# Minibinder variants against ketopantoate hydroxymethyltransferase

The binder covered a helix near the start of the target sequence, the hydrophobic face of the neighbouring strands, and the edge of a strand near the C-terminus. The target was ketopantoate hydroxymethyltransferase from Bacillota, possibly a single domain of it, and the binder was a 92-residue minibinder. All structures and binding outcomes here were predicted by computer, not measured.

Target sequence: MIASNLLHDVAEYVNGRVAKVVINGTYVITNFEVKAVTNNVLALNYVVPVKEVSLITLVELKDSTDVVFTSNAVNIPITADHLMLQTIEFKEGLK

Starting binder sequence: SKEELLELFKNWVLNLTPEEFEEKAEKMLSKVNEKRRKEVFKLLAAMFIVYVADENLIKKYKKIFKKIGDKYPELRKYIPYILNLEIEFLLQ

This is the structural model for those sequences.
């Protein structure tokens, strides 16, 4: 599986660079419940505490120098601590 | 080391023009053997994929990677995956 080796390697390199999640531009999460690569998928699970955030409007993944990998505008109201389930899948398009 | 190369290539994609990136990447790839060239190429590709988000820059980088694949036969097999890469994000 020549193609899967490249995409798996890319997923591993991204995992190695992801350092933190920033919620709403202000709340920083550095502790992950899951931060792992399986095949071509990077899985990130982390807890957003309701005491810090009651409405999630922006989720950013950043490296240790605060360079942004991804930025997602969302609208997730929470009433208790929220386990965020996030995946990034690297795959070849059909064309 | 791998980590040192990743940090270097991150700085290249963030701070150089695509033309400057091409020049530096070609110089490095030409100085290494086939096995090392595959490794260096994967690291270059990874930092492009991770850090380059502007659509006009992405188009320029894809052309650069295509030219690299045309020059080095052992890298050609990786090029379609870079040109046709889809990244699916799920967040809940």
């Amino acid at each position: 599986m020549i193609a899967s080796n490249l995409l798996h390697d890319v997923a591993e390199y991204v995992n190695g660079r992801v350092a933190k999640v920033v919620i709403n531009g202000t709340y920083v999460i550095t502790n992950f419940e899951v931060k792992a690569v399986t095949n071509n998928v990077l899985a990130l699970n982390y807890v957003v505490p309701v005491k810090e955030v009651s409405l999630i409007t922006l989720v950013e993944l950043k490296d240790s120098t605060d360079v942004v990998f991804t930025s997602n505008a969302v609208n997730i109201p929470i009433t208790a601590d929220h386990l965020m389930l996030q995946t990034i899948e690297f795959k070849e398009g059909l064309k | 080391s791998k980590e040192e190369l990743l940090e270097l290539f991150k700085n290249w994609v963030l701070n150089l023009t695509p033309e400057e990136f091409e020049e530096k990447a070609e110089k490095m790839l030409s100085k290494v053997n086939e096995k090392r060239r595959k490794e260096v190429f994967k690291l270059l590709a990874a930092m492009f994929i991770v850090y380059v988000a502007d659509e006009n820059l992405i188009k320029k980088y894809k052309k650069i990677f295509k030219k690299i694949g045309d020059k080095y036969p052992e890298l050609r097999k990786y090029i379609p995956y870079i040109l046709n890469l889809e990244i699916e994000f799920l967040l809940q």

In the starting model, binder helices 1, 3 and 5 met the target helix, while binder residues 84 to 92 paired with the target backbone from Gly93 back to Leu85. Each round mutated the running best, initially the starting design, and was compared with it.

## Round 1: K10L and K42H

Binder Lys10, in helix 1, formed a salt bridge with target Asp63 and a hydrogen bond with Thr65, close to the like charge of Arg17. Binder Lys42, in helix 3, lay against target Leu6 and paired with Asp9.

Predicted binding was greatly reduced, and the variant could not be placed reliably on the target. Removing lysines from beside acidic partners may have been responsible, though neither mutation was tested alone.

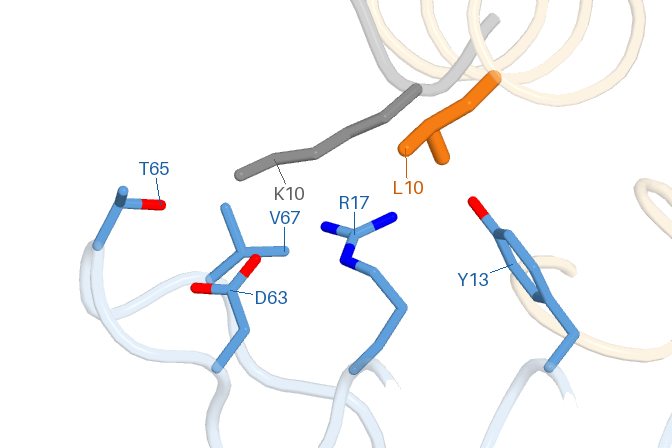
K10L is shown near target Arg17, Asp63 and Thr65, with the old side chain in gray, the new one in orange and target residues in blue. Each close-up shows one of several predicted models, with close polar atoms joined by dashes; the description keeps to bonds found in a majority of the models.

## Round 2: L91V

Leu91, near the end of the binder strand, nestled among target Val59, Asn72, Met84 and Gln86.

With valine, predicted binding was essentially unchanged, and the mutation was not kept. Val91 still touched target Asn72 and Gln86 but exchanged Val59 and Met84 for Val74. Valine's preference for strands may have offset its shorter reach.

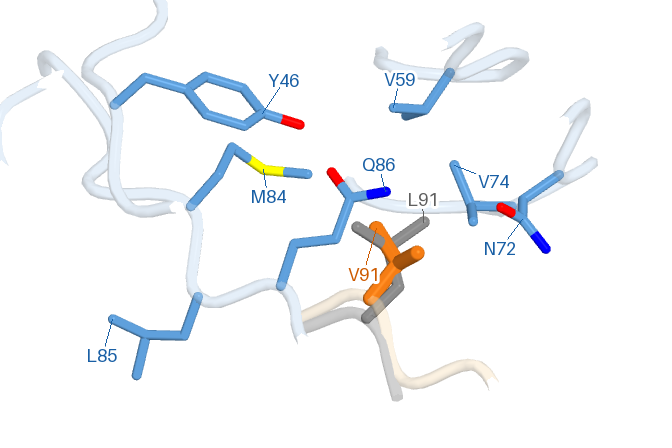
L91V is shown among target Val59, Asn72, Val74, Met84 and Gln86.

## Round 3: Y81F

Binder Tyr81, in helix 5, rested against target Ala3 and Glu92. Phenylalanine removed only its hydroxyl.

The variant underperformed the running best in silico. Phe81 touched the same target residues, so the contacts did not explain the loss, although a polar tip may have been useful here.

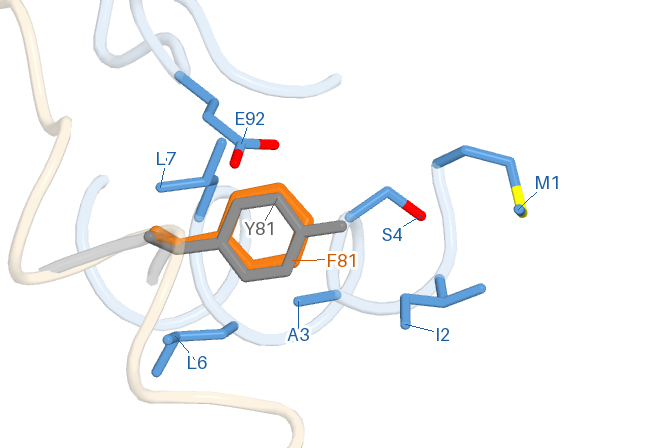
Y81F is shown beside target Ala3, Leu6, Leu7 and Glu92.

## Round 4: I49S and L91F

Ile49, in binder helix 3, sat against target Val10 and Phe90, where helix met strand. Binder Leu91 occupied the site around target Val59 and Met84.

The pair was predicted to weaken binding severely, and no dependable model of the complex emerged. A small polar serine probably left hydrophobic surface unfilled, but crowding by phenylalanine could also have contributed.

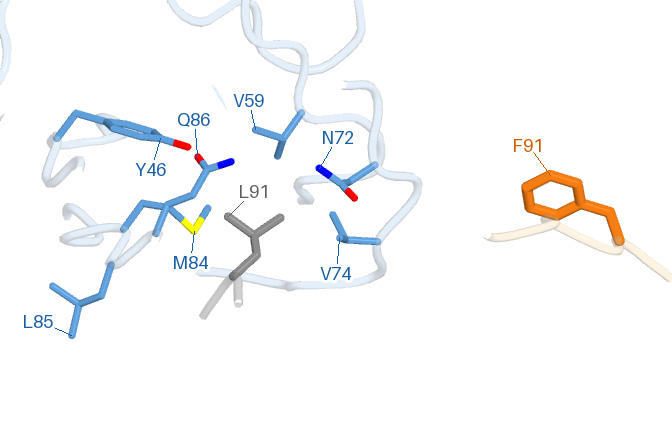
L91F is shown near target Val59, Asn72, Met84 and Gln86, with the variant laid onto the earlier design's pose.

## Round 5: E7K and L85Y

Glu7, in binder helix 1, made a salt bridge with target Arg17, and Leu85, in the binder strand, leaned on target Phe90.

Predicted binding stayed about level, and neither mutation was carried forward. Lys7 found no stable partner, and Tyr85 only grazed target Leu7, Lys91 and Gly93. Binder Glu3 also lost its salt bridge to target Arg17, while binder Lys10 and Tyr51 lost hydrogen bonds to target Thr65 and Asp63, respectively. These polar links may have contributed little, perhaps because water competes for such groups.

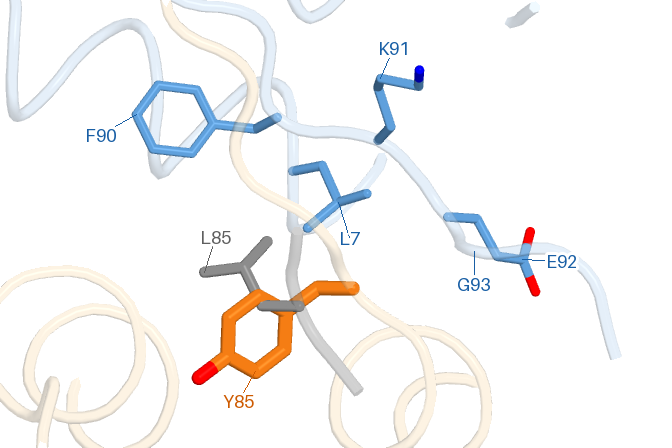
L85Y is shown with target Leu7, Phe90, Lys91 and Gly93.

## Round 6: K77A and Y81W

Both positions lay in binder helix 5, where Lys77 touched target Ile2 and Tyr81 touched target Ala3 and Glu92.

Together the mutations reduced predicted binding. Ala77 made no lasting contact, Trp81 lay against target Leu6, Leu7 and Val10, and binder Leu91 lost touch with target Asn72. The new hydrophobic contacts apparently did not make up for what was lost, but the cost could not be assigned to either mutation.

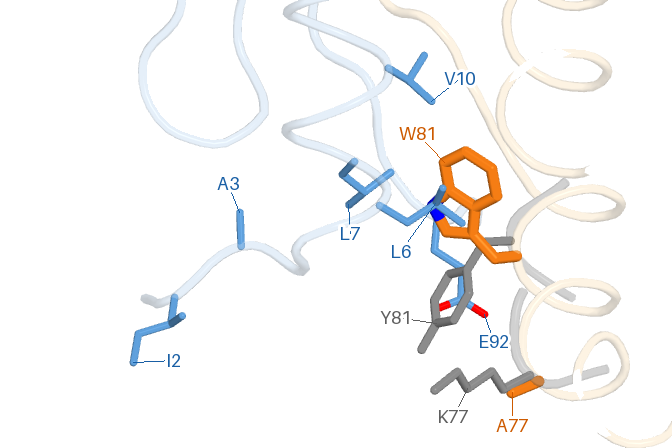
Y81W and K77A are shown near target Ile2, Ala3, Leu6, Leu7, Val10 and Glu92.

## Round 7: P80H

Binder Pro80, also in helix 5, only brushed target Glu92.

Histidine was predicted to weaken binding sharply, leaving the binder's position uncertain. So slight a contact could not account for this. Proline restricts the backbone and may have set the local shape leading into the binder strand.

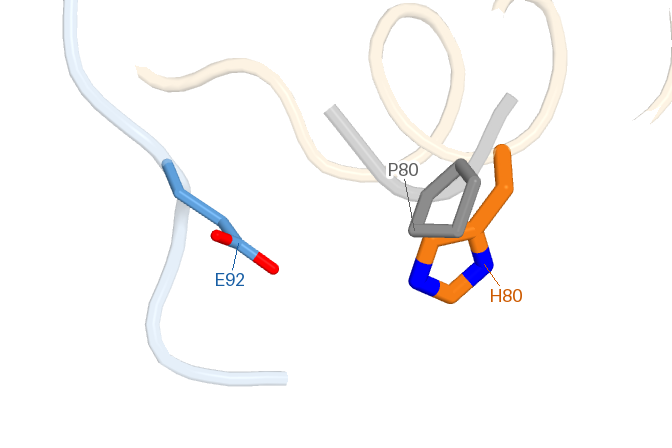
P80H is shown next to target Glu92.

## Round 8: Y51R and L91A

Tyr51, in binder helix 3, hydrogen-bonded to target Asp63 and laid its ring against Val67 and Phe69. Binder Leu91 contacted target Val59, Asn72, Met84 and Gln86.

This variant underperformed by a wide margin in silico and had no trustworthy placement. Arginine may have been a poor substitute for a ring on a hydrophobic patch, and alanine may have been too short for its site. Either or both could have mattered.

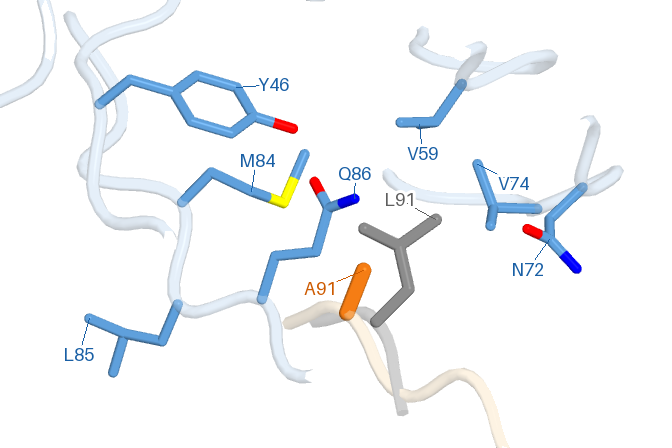
L91A is shown among target Val59, Asn72, Met84 and Gln86.

## Round 9: K10H and L43W

Binder Lys10 had polar links to target Asp63 and Thr65, and Leu43, in binder helix 3, rested on target Tyr13.

Predicted binding was much reduced, with the complex too uncertain for new contacts to be read. Tryptophan might have crowded the target helix, or histidine might have failed to replace the longer, charged lysine. The starting design remained the running best.

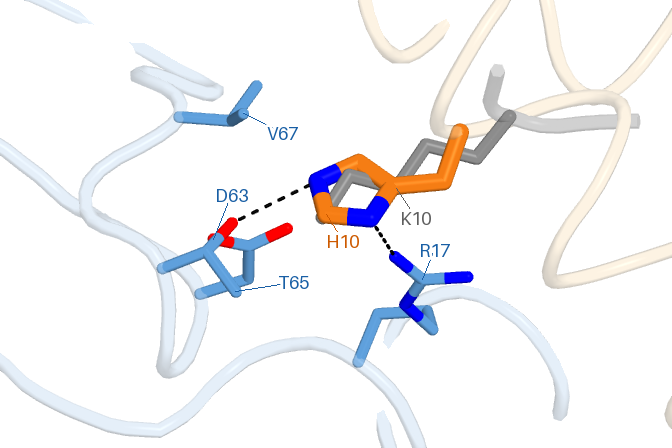
K10H is shown with target Arg17, Asp63, Thr65 and Val67.

## Round 10: Y81E

Glutamate replaced binder Tyr81, whose ring lay against target Ala3 and Glu92.

Predicted binding improved, and this variant became the running best. Glu81 settled against target Leu6 and Leu7 and hydrogen-bonded to their backbone. These residues began the target helix, and the first turn of a helix offers unpaired NH groups and a partial positive charge. The carboxylate probably capped that turn.

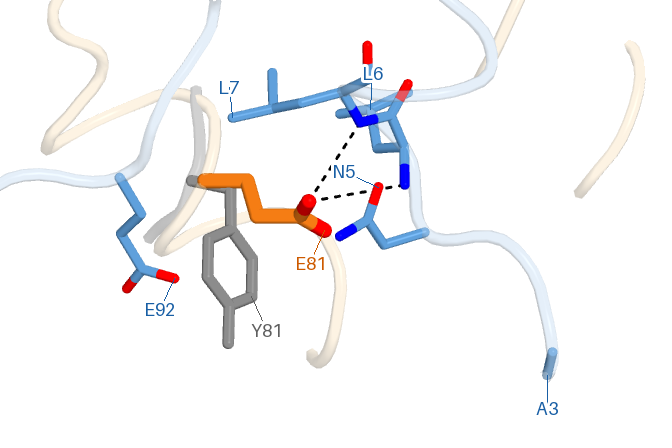
Y81E is shown beside target Ala3, Asn5, Leu6, Leu7 and Glu92.

## Round 11: E81G and E88D

Binder Glu81 held the backbone of target Leu6 and Leu7. Glu88, in the binder strand, paired its backbone with target Glu89 despite their like charges and formed a salt bridge with target Lys91.

The combination was predicted to weaken binding greatly and was dropped. Gly81 merely skimmed target Glu92, whereas Asp88 retained its predecessor's interactions. That suggested the lost helix cap as a cause, although glycine's flexibility and aspartate's low strand propensity could not be excluded.

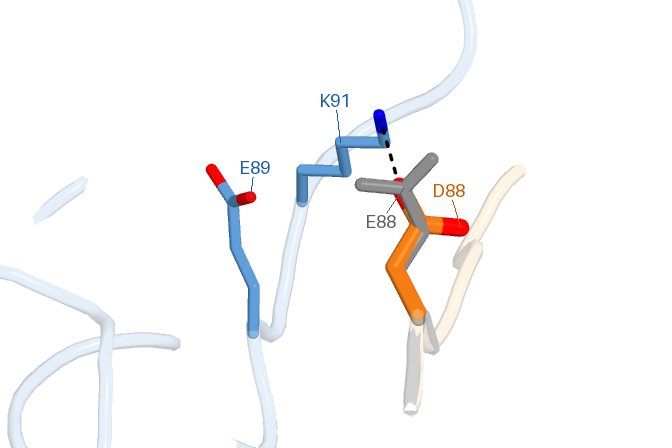
E88D is shown opposite target Glu89 and Lys91.

## Round 12: Y51A and L91F

In the running best, binder Tyr51 hydrogen-bonded to target Arg17 and Asp63 and covered Val67 and Phe69. Binder Leu91 still met target Val59, Asn72, Met84 and Gln86.

In silico, the variant heavily underperformed, and no convincing bound arrangement was found. Losing the tyrosine ring was a plausible cause. However, Tyr51 was only ever changed together with Leu91, and L91F was never tested alone, so their effects remained entangled.

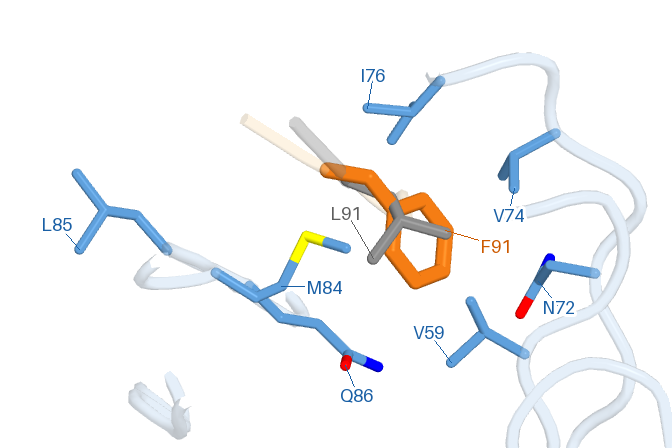
L91F is shown among target Val59, Asn72, Ile76, Met84 and Gln86.

## Round 13: L90K

Leu90, in the binder strand, met target Thr87 through a hydrogen bond between their backbones.

Lysine left predicted binding about the same and was not adopted. The hydrogen bond persisted, suggesting that this position contributed mainly through its backbone.

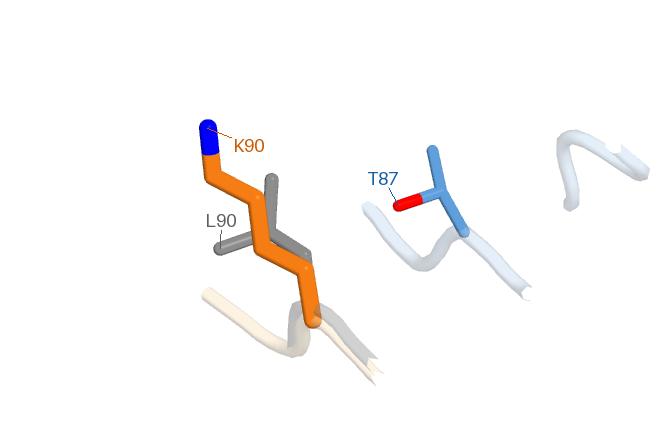
L90K is shown opposite target Thr87.

## Round 14: E81M

Methionine replaced binder Glu81, which lay against target Leu6 and Leu7 and hydrogen-bonded to their backbone.

Predicted binding was reduced, so glutamate stayed. Met81 touched only target Leu6, without the hydrogen bonds, and binder Leu85 lost contact with target Leu7 and Phe90. Since methionine is also long and flexible, the result supported a role for the carboxylate itself.

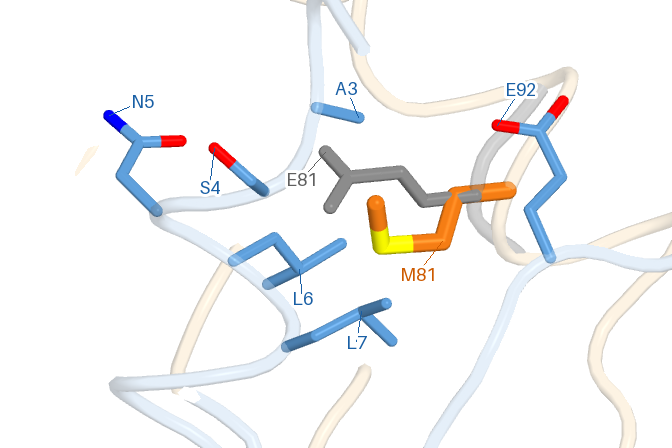
E81M is shown near target Asn5, Leu6, Leu7 and Glu92.

## Round 15: A46I and A53K

Ala46, in binder helix 3, touched target Tyr13. Ala53, in a binder loop, had no consistent contact with the target.

The pair was predicted to strengthen binding greatly and joined Y81E in the running best. Ile46 spanned target Asp9, Val10 and Tyr13, and Lys53 hydrogen-bonded to the backbone of target Phe69. Binder Leu6, Met47 and Val50 also closed in on target Tyr13. Meanwhile, binder Lys10 lost its hydrogen bond to target Thr65, and both it and binder Leu14 lost contact with target Val67.

Isoleucine probably filled space along the target helix while lysine secured the loop, but their separate contributions were unknown.

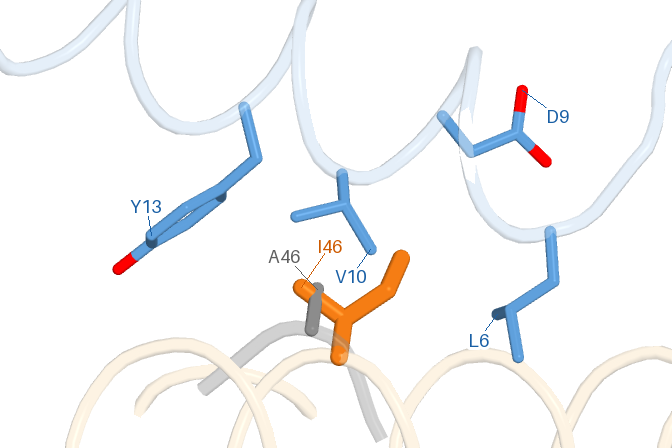
A46I is shown against target Leu6, Asp9, Val10 and Tyr13.

## Round 16: F89L

Phe89, in the binder strand, lay across target Thr70 and Ile88.

Predicted binding was effectively unchanged with leucine, and phenylalanine was retained. Leu89 touched only target Ile88, while binder Glu86, Leu91 and Gln92 gained contacts with target Lys91, Met84 and Leu85, respectively. Small adjustments along the strand may have compensated for the missing ring.

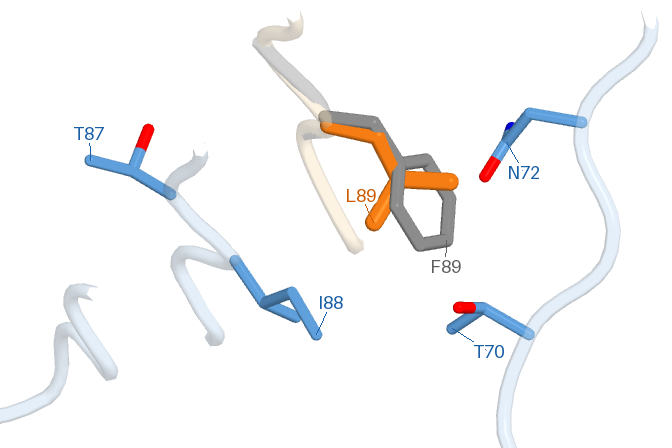
F89L is shown with target Thr70, Asn72, Thr87 and Ile88.

## The best design: A46I, A53K and Y81E

The variant from round 15 was the best overall and far outperformed the starting design in silico.

Final binder sequence: SKEELLELFKNWVLNLTPEEFEEKAEKMLSKVNEKRRKEVFKLLAIMFIVYVKDENLIKKYKKIFKKIGDKYPELRKYIPEILNLEIEFLLQ

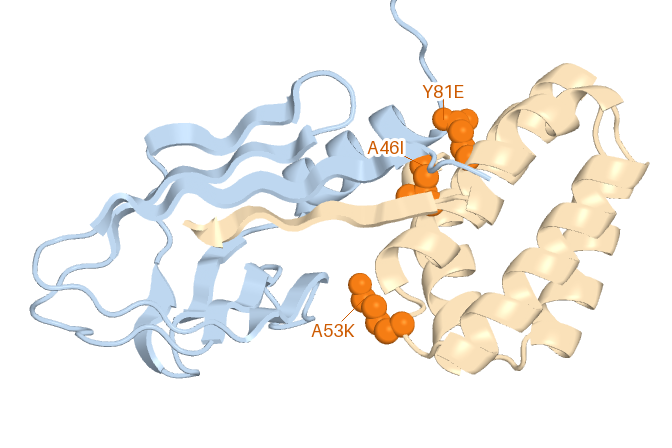
The whole final complex is shown with the target in pale blue, the binder in pale orange and the side chains that differ from the start as orange spheres.

## What the predictions favored

Along the target helix, the predictions favored close hydrophobic packing. Binder Ile46, Ile49 and Val50 together covered target Val10, Tyr13 and Val14, and the ring of binder Tyr51 reached target Tyr13, Val67 and Phe69. Isoleucine at binder position 46 was favored jointly with lysine at 53, a hydrogen-bond donor to the target backbone. At the start of the target helix, glutamate was the best residue tried at binder position 81, probably as a cap.

Along the target's edge strand, the best design kept backbone pairing, with hydrophobic side chains at binder positions 85, 87, 89 and 91. Leucine at 89, lysine at 90 and valine at 91 were each tolerated without predicted gain.

The predictions argued against histidine in place of binder Pro80 and against aromatic or nonpolar residues at 81. With less certainty, because the mutations came in pairs, they also disfavored a small polar residue at 49, loss of the ring at 51, phenylalanine or alanine at 91, and the combinations K10L with K42H and K10H with L43W.